The target was a GCN5 family acetyltransferase.

Target sequence: MNQADTFSYRTKDLVIELATPEDYERVGELTAQSYFAAGHFETPEDSYLQFVRKVRERAEQAEIYVVRREAKIVGSMTLIQIGSDYADIALPGELEIRMLSVDPAAQRGGIGRAMVGATIERARSLPGINAVSLTTGSTWHSARALYESMDFVHVPQRDWVVPGTDISLVVYARKL

Starting minibinder sequence: DPRADYDRLRRLLEDGEIHLFRGAVRRMLRRYPGDPEARELLYEILDRFPDRYPAEMDAARRMIAPAA

Predicted complex (target, then binder):
Amino acid sequence: MNQADTFSYRTKDLVIELATPEDYERVGELTAQSYFAAGHFETPEDSYLQFVRKVRERAEQAEIYVVRREAKIVGSMTLIQIGSDYADIALPGELEIRMLSVDPAAQRGGIGRAMVGATIERARSLPGINAVSLTTGSTWHSARALYESMDFVHVPQRDWVVPGTDISLVVYARKL
Amino acid sequence: DPRADYDRLRRLLEDGEIHLFRGAVRRMLRRYPGDPEARELLYEILDRFPDRYPAEMDAARRMIAPAA
Repeated sequence: MNQADTFSYRTKDLVIELATPEDYERVGELTAQSYFAAGHFETPEDSYLQFVRKVRERAEQAEIYVVRREAKIVGSMTLIQIGSDYADIALPGELEIRMLSVDPAAQRGGIGRAMVGATIERARSLPGINAVSLTTGSTWHSARALYESMDFVHVPQRDWVVPGTDISLVVYARKL
Repeated sequence: DPRADYDRLRRLLEDGEIHLFRGAVRRMLRRYPGDPEARELLYEILDRFPDRYPAEMDAARRMIAPAA
């Protein structure tokens, strides 16, 4: 039995739970807008920003979570296991975080930390999972500081560059 | 069987799913380490779509190339 439908994580005024189909359009908008607002893409029409909007397709192969504050979606992330087409850097035994986004209007309040905490708890509940992994931009210093503060370790031999750009992506992993 | 992975890679490219392609190449290389058939199939797929996604294909060639 898949336990994803019963998993939720609560901290302070935040609830993290699996997205439903009614959430998918908002998740796509939130993720694309927050990524563009972060200043790492030259145009909102970037093909990657369009790719993150394909939430329904992604939900067929990965667990998509929303963070709610007072019933409003203020964040989202995608948790992926090896075997999914969406697994980018995951190794066997790793739960990979992708497309972690926070509403720019809600940046304060520990939403990113809550999502990472929820991921660690979800990973502990999954058979065969013993680590969490992710990539982030090499110059995304606040994101890197967050992961390092939660015992993620940079794994330089796994780093890579986004094709056709100067964007370096660094890999972080955390053992459970 | 690397042919199944080849068929999936081909389908991803035909469907324009370029953002899923690199992960699929990485998975195939991990599943068939040092397998000359898998490597030949990977090079065949890259030669099939050279004009559509040149930066992505160049990056994939670097992942496939054996260590010197």

All structures and outcomes below were computed rather than measured, with each effect judged by comparing predicted interfaces.

## Design 1: positions 19, 27 and 59

The starting binder served as the template for three mutations: histidine 19 to serine, arginine 27 to histidine and alanine 59 to glycine. His19 had hydrogen-bonded to the target's Ser47 and rested against its Tyr48 and Phe51. Arg27 had bonded to the target backbone at Ser84 and Ala87, and Ala59 had touched target Pro163.

The design was expected to be a weaker binder. It could not be placed reliably, but shortening three contacting side chains plausibly removed support across the interface.

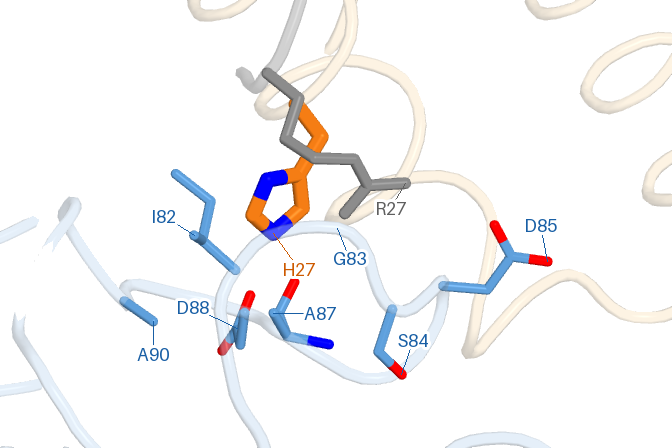
Arginine 27 to histidine, with the old side chain gray, the new one orange and target residues, including Ser84 and Ala87, blue. Dashes in these pictures mark polar contacts in a single prediction; the description keeps to bonds found in a majority of the models.

## Design 2: positions 20 and 26

This design changed leucine 20 to tryptophan and arginine 26 to histidine. Leu20 had nestled among target Phe51, Asp85 and Tyr86, while Arg26 had formed a salt bridge with target Asp88.

The calculation disfavored the pair and gave no dependable binding orientation. Tryptophan may have been too bulky, and the shorter, mostly neutral histidine was unlikely to preserve the salt bridge.

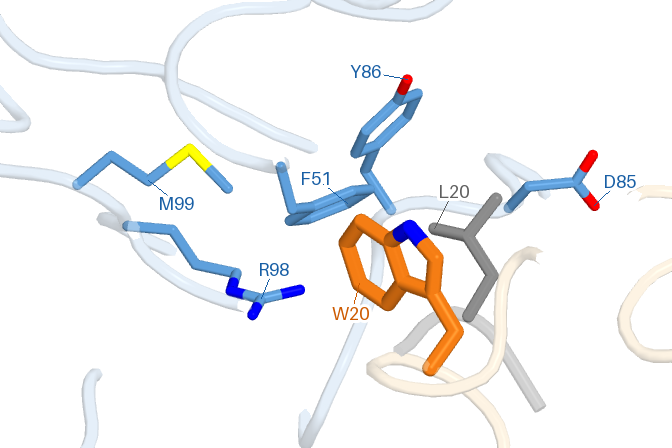
Leucine 20 to tryptophan beside target Phe51, Asp85 and Tyr86.

## Design 3: positions 19, 22 and 30

Histidine 19 to aspartate was combined with arginine 22 to glutamine and arginine 30 to glutamine. On the target, His19 had contacted Ser47, Tyr48 and Phe51, Arg22 had paired with Asp88 and leaned on Trp160, and Arg30 had touched Leu91.

These mutations were expected to reduce affinity. The new contacts were uncertain, but a lost salt bridge and a negative charge beside aromatic rings were both possible costs.

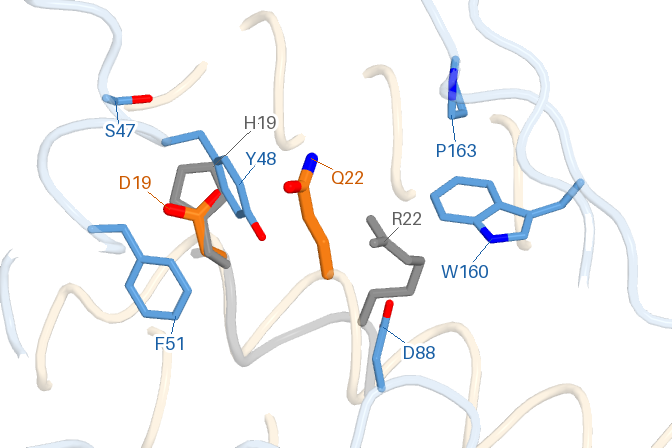
Histidine 19 to aspartate and arginine 22 to glutamine near target Tyr48, Phe51, Asp88 and Trp160.

## Design 4: positions 20 and 56

Next came leucine 20 to serine and glutamate 56 to aspartate. Leu20 had lain against target Phe51 and Tyr86, and Glu56 against target Pro163.

A weaker binder was predicted, with no clear placement. Small, polar serine probably could not replace leucine's hydrophobic contact with the rings, although the shorter side chain at position 56 may also have mattered.

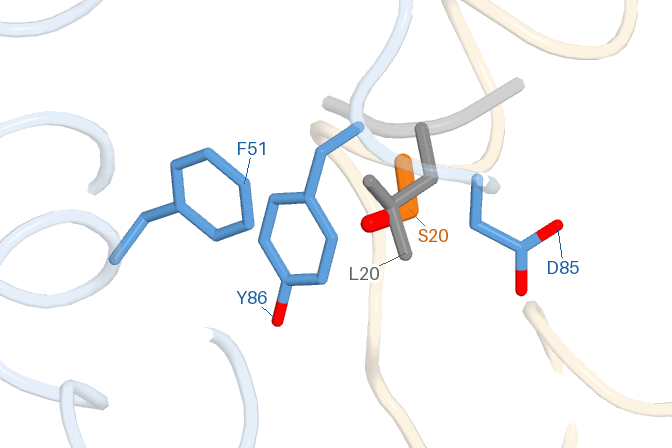
Leucine 20 to serine beside target Phe51, Asp85 and Tyr86.

## Design 5: positions 8 and 17

The mutations were arginine 8 to threonine and glutamate 17 to glycine. Arg8, in the first helix, had only grazed target Asp85, whereas Glu17, in a loop, had formed a salt bridge with target Lys54.

Affinity was expected to fall, and the binding geometry was uncertain. Glycine could not keep the charge pair and may have loosened the loop.

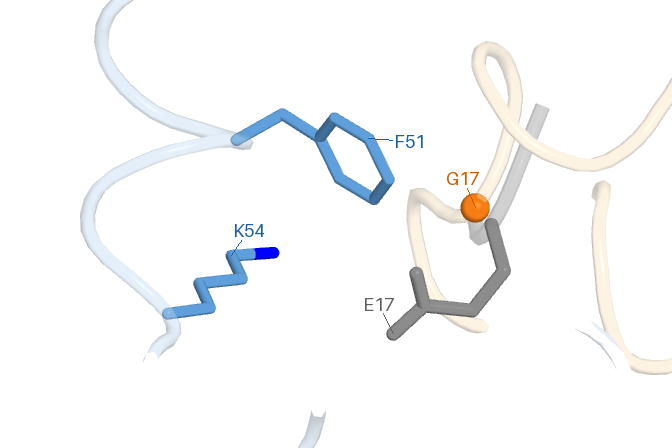
Glutamate 17 to glycine near target Phe51 and Lys54.

## Design 6: positions 8, 55 and 56

Arginine 8 to leucine accompanied alanine 55 to leucine and glutamate 56 to glutamine. Arg8 had brushed target Asp85, and the other two, in the fourth helix, had rested on target Pro163.

This combination was disfavored by the calculation. No trustworthy complex emerged, so crowding of the proline by the binder's larger Leu55 remained only a possibility.

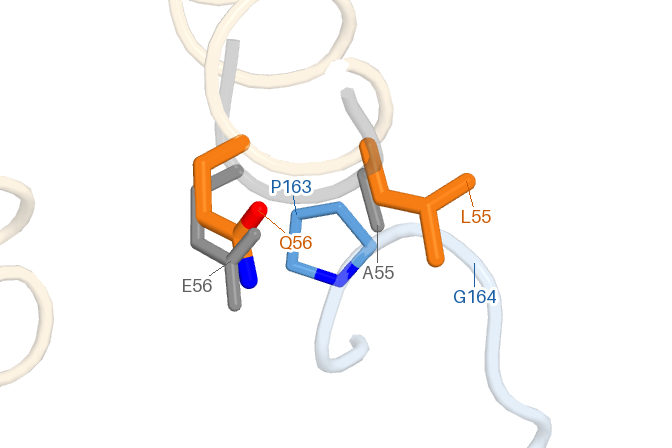
Alanine 55 to leucine and glutamate 56 to glutamine beside target Pro163 and Gly164.

## Design 7: positions 17 and 19

This design changed glutamate 17 to glutamine and histidine 19 to asparagine. Glu17 had paired with target Lys54, and His19 had engaged target Ser47, Tyr48 and Phe51.

It was expected to bind more weakly, and its position was unresolved. Both amides could still form hydrogen bonds, which suggested that the missing charge, the missing ring or both mattered.

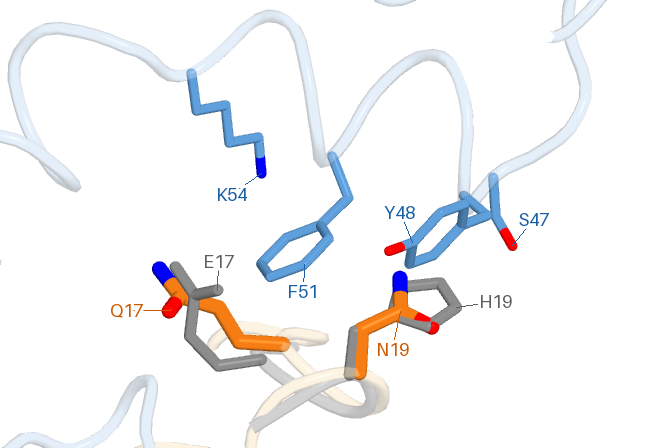
Histidine 19 to asparagine and glutamate 17 to glutamine near target Ser47, Tyr48, Phe51 and Lys54.

## Design 8: positions 30 and 56

Arginine 30 to aspartate was paired with glutamate 56 to histidine. The old side chains had touched target Leu91 and Pro163, respectively.

The design was expected to be a much stronger binder and became the template. Asp30 lay against target Ile82, and His56 stayed on target Pro163. Binder Arg22 gained packing and a backbone hydrogen bond at target Asp88, while binder Arg26 lost its salt bridge there and replaced binder Arg27 in bonding to the backbone of target Ala87. A ring may have suited the proline, or removing one of several clustered arginines may have let the others settle, but neither mutation was tested alone.

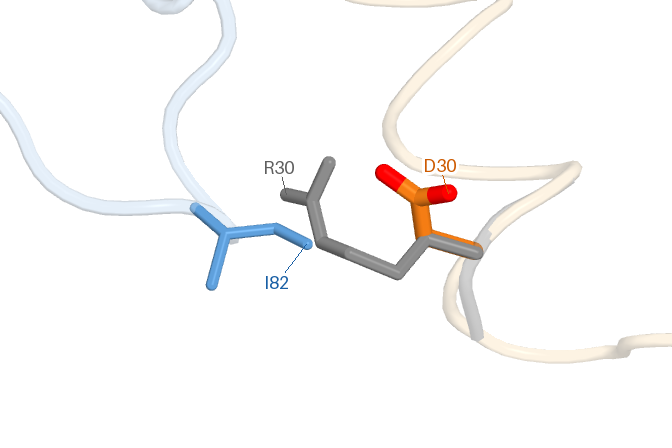
Arginine 30 to aspartate beside target Ile82, with the old binder overlaid on the new pose.

## Design 9: positions 8, 20 and 26

The new template received arginine 8 to glutamate, leucine 20 to glutamine and arginine 26 to lysine. Arg8 had by now formed a salt bridge with target Asp85. Leu20 had contacted target Phe51 and Tyr86, and Arg26 the target loop from Ala87 to Ala90.

The calculation strongly disfavored this design and could not place it securely. Glutamate may have repelled target Asp85, while glutamine brought polarity to a largely hydrophobic contact.

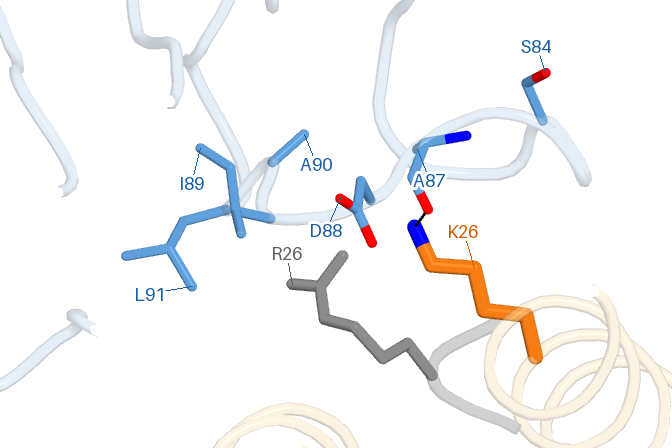
Arginine 26 to lysine near target Ala87, Asp88, Ile89 and Ala90.

## Design 10: positions 8 and 26

Here arginine 8 to tyrosine joined arginine 26 to lysine. Arg8 had paired with target Asp85, and Arg26 had bonded to the target backbone at Ala87 and Ala90.

The pair was expected to reduce affinity. Tyr8 touched and hydrogen-bonded to target Asp85, while Lys26 lay along target residues 88 to 90, keeping only the Ala90 bond. Binder Arg22 and Arg27 also lost some contact. Trading a salt bridge for a neutral partner was a plausible cost.

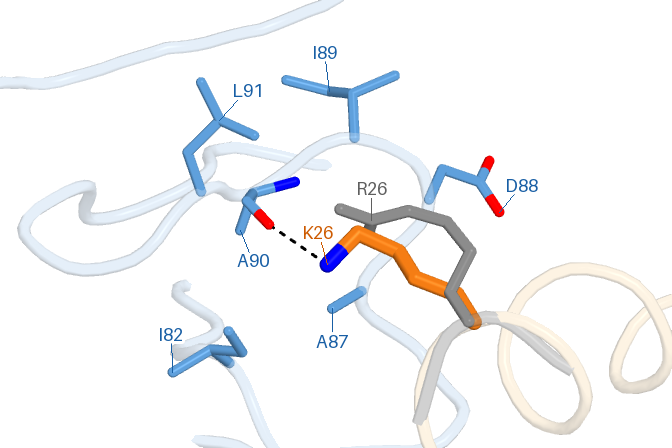
Arginine 26 to lysine beside target Asp88, Ile89 and Ala90.

## Design 11: positions 24 and 26

Alanine 24 to serine was combined with arginine 26 to lysine. Ala24 had just reached target Asp85, and Arg26 had followed the target loop from Ala87 to Ala90.

The calculation favored this design, making it the template. Ser24 still met target Asp85 only lightly, and Lys26 made the same contacts as in design 10. Lysine was therefore tolerable here, pointing to position 8 as that design's likely problem. Serine's hydroxyl may have suited the nearby carboxylate, but the contacts did not clearly explain the gain.

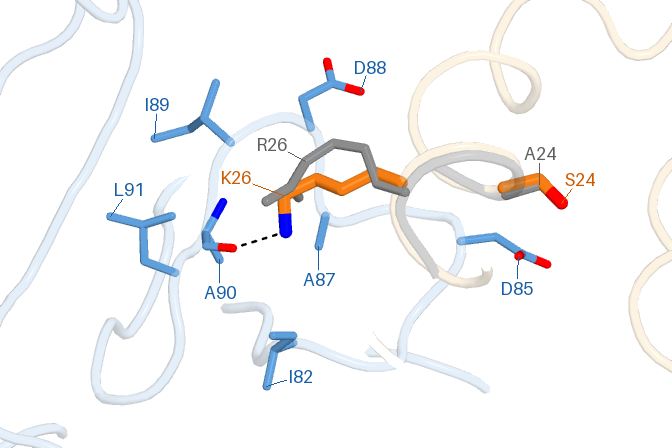
Arginine 26 to lysine and alanine 24 to serine near target Asp85, Asp88, Ile89 and Ala90.

## Design 12: positions 8 and 27

The mutations were arginine 8 to tyrosine and arginine 27 to alanine. Both arginines had formed salt bridges with target Asp85, and Arg27 had also bonded to the backbone of target Gly83.

A far weaker binder was expected. No reliable arrangement was found, perhaps because the aspartate lost both positive partners at once.

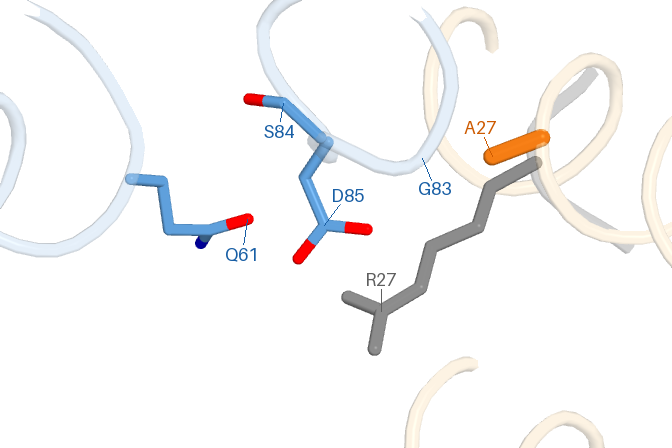
Arginine 27 to alanine near target Gly83 and Asp85, with the variant overlaid on the template's pose.

## Design 13: positions 23 and 56

This design changed glycine 23 to lysine and histidine 56 to phenylalanine. Gly23 had skimmed target Ser84, Asp85, Ala87 and Asp88, and His56 had rested on target Pro163.

The mutations were expected to reduce affinity sharply, and the new contacts were unclear. Despite the acidic residues nearby, there may have been no room for lysine where the second helix approached the target loop. Phenylalanine's effect could not be separated.

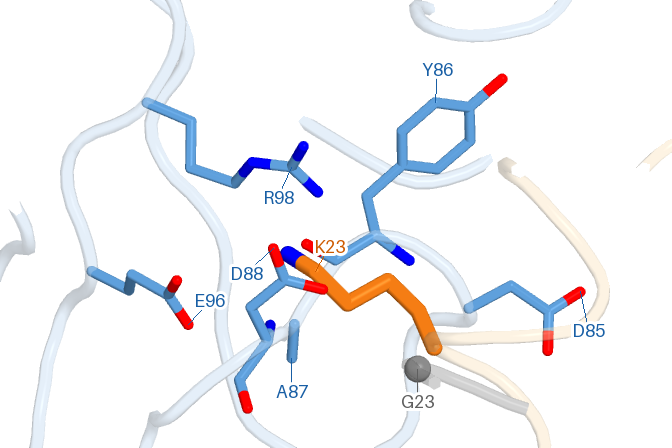
Glycine 23 to lysine near target Asp85, Ala87 and Asp88, with the variant overlaid on the template's pose.

## Design 14: positions 12, 50 and 66

Leucine 12 to isoleucine came with proline 50 to alanine and proline 66 to alanine. Leu12 had grazed target Asp85, and neither proline had consistently touched the target.

Expected to be a stronger binder, this design became the template. Ile12 kept the glancing contact and neither alanine engaged the target, so their contacts offered no explanation. Alanine suits helices better than proline and may have steadied the third and fourth helices.

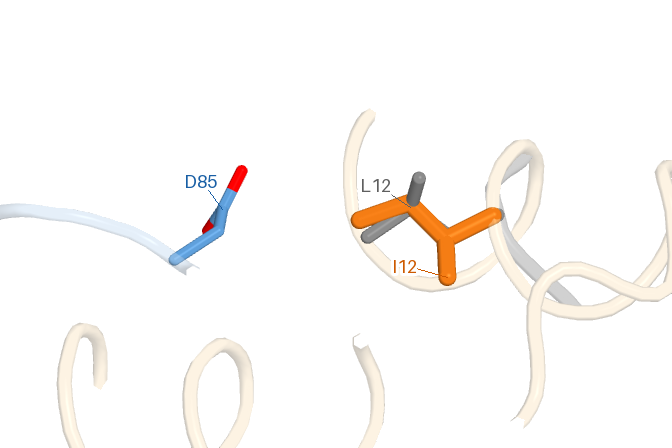
Leucine 12 to isoleucine beside target Asp85.

## Design 15: positions 4, 63 and 64

Next were alanine 4 to glutamate, methionine 63 to arginine and isoleucine 64 to valine. None of the old residues had made lasting contact with the target.

The calculation heavily disfavored the design. The binder shifted, with Arg63 brushing target Asp159 and other contacts forming at target Asp85 and Tyr48. It lost the salt bridge to target Lys54 and the template's hydrogen bonds from Arg22 to target Asp88 and from Ser24 to target Asp85. Changing two hydrophobic residues may have disturbed the binder's internal packing.

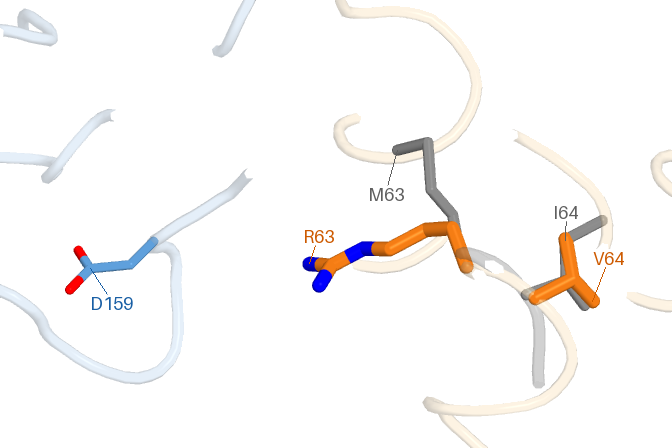
Methionine 63 to arginine and isoleucine 64 to valine near target Asp159, with the old binder overlaid on the new pose.

## Design 16: positions 8 and 56

Arginine 8 to asparagine accompanied histidine 56 to valine. Arg8 had paired with target Asp85, and His56 had lain against target Pro163.

Affinity was expected to drop greatly. Asn8 offered the aspartate only a hydrogen bond, and Val56 scarcely reached the proline. Binder Lys26 lost its packing against target Ala90, and binder Arg27 its bond to target Gly83. Weakening two separate patches probably loosened the interface.

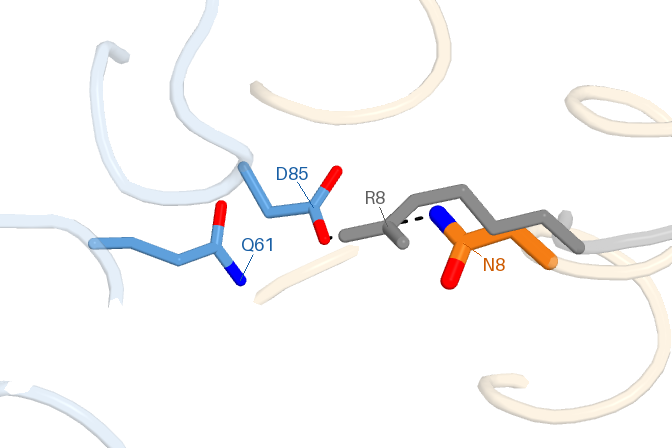
Arginine 8 to asparagine near target Gln61 and Asp85.

## Design 17: positions 26, 27 and 55

This design combined lysine 26 to phenylalanine, arginine 27 to tyrosine and alanine 55 to isoleucine. Lys26 had followed target residues 88 to 90, Arg27 had engaged target Gly83 and Asp85, and Ala55 had touched target Pro163.

It was expected to be a much weaker binder and had no convincing placement. Rigid aromatic rings were probably poor substitutes for flexible, positive side chains along an acidic loop, and isoleucine may have crowded the proline.

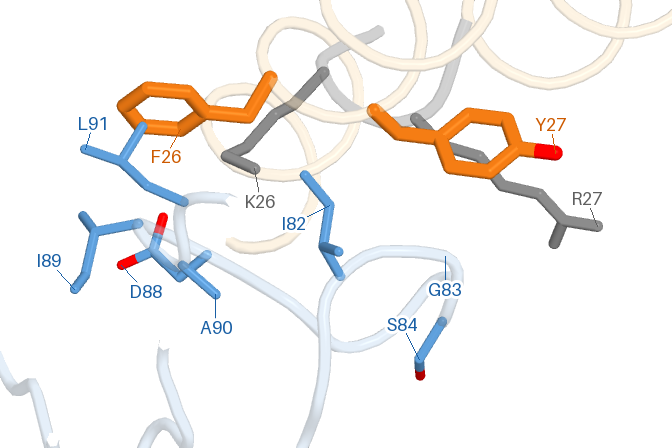
Lysine 26 to phenylalanine and arginine 27 to tyrosine near target Gly83, Asp88, Ile89 and Ala90.

## What the predictions favored

Design 14 was the best overall and was expected to be a far stronger binder than the start. It carried the mutations from designs 8, 11 and 14.

Final sequence: DPRADYDRLRRILEDGEIHLFRGSVKRMLDRYPGDPEARELLYEILDRFADRYPAHMDAARRMIAAAA

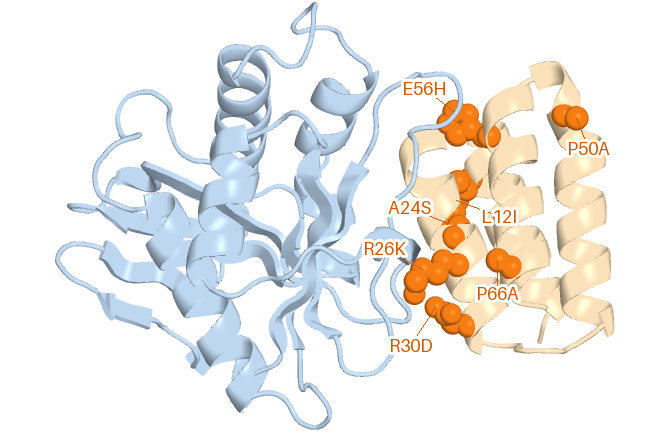
The final complex, with the target pale blue, the binder pale orange and side chains that differ from the start as orange spheres.

The predictions favored positive and hydrogen-bonding side chains along the target's acidic loop. Binder Arg8 and Arg27 formed salt bridges with target Asp85, and binder Ser24 added a hydrogen bond. Binder Arg22 and Lys26 bonded to the target backbone at Asp88 and Ala90, while binder Asp30 rested on target Ile82.

At the target's aromatic patch of Tyr48, Phe51 and Tyr86, the favored binder offered a polar ring at position 19 and a medium-sized hydrophobic residue at 20, with its Glu17 pairing with target Lys54 nearby. Around target Pro163, it placed histidine at 56 between small alanines at 55 and 59.

The calculation disfavored designs that removed the charge at binder positions 8, 17, 22 or 27, replaced His19 or Leu20, added bulk at 23 or 55, or altered the hydrophobic pair at 63 and 64. Because every design carried several mutations, these preferences remained inferences from combinations.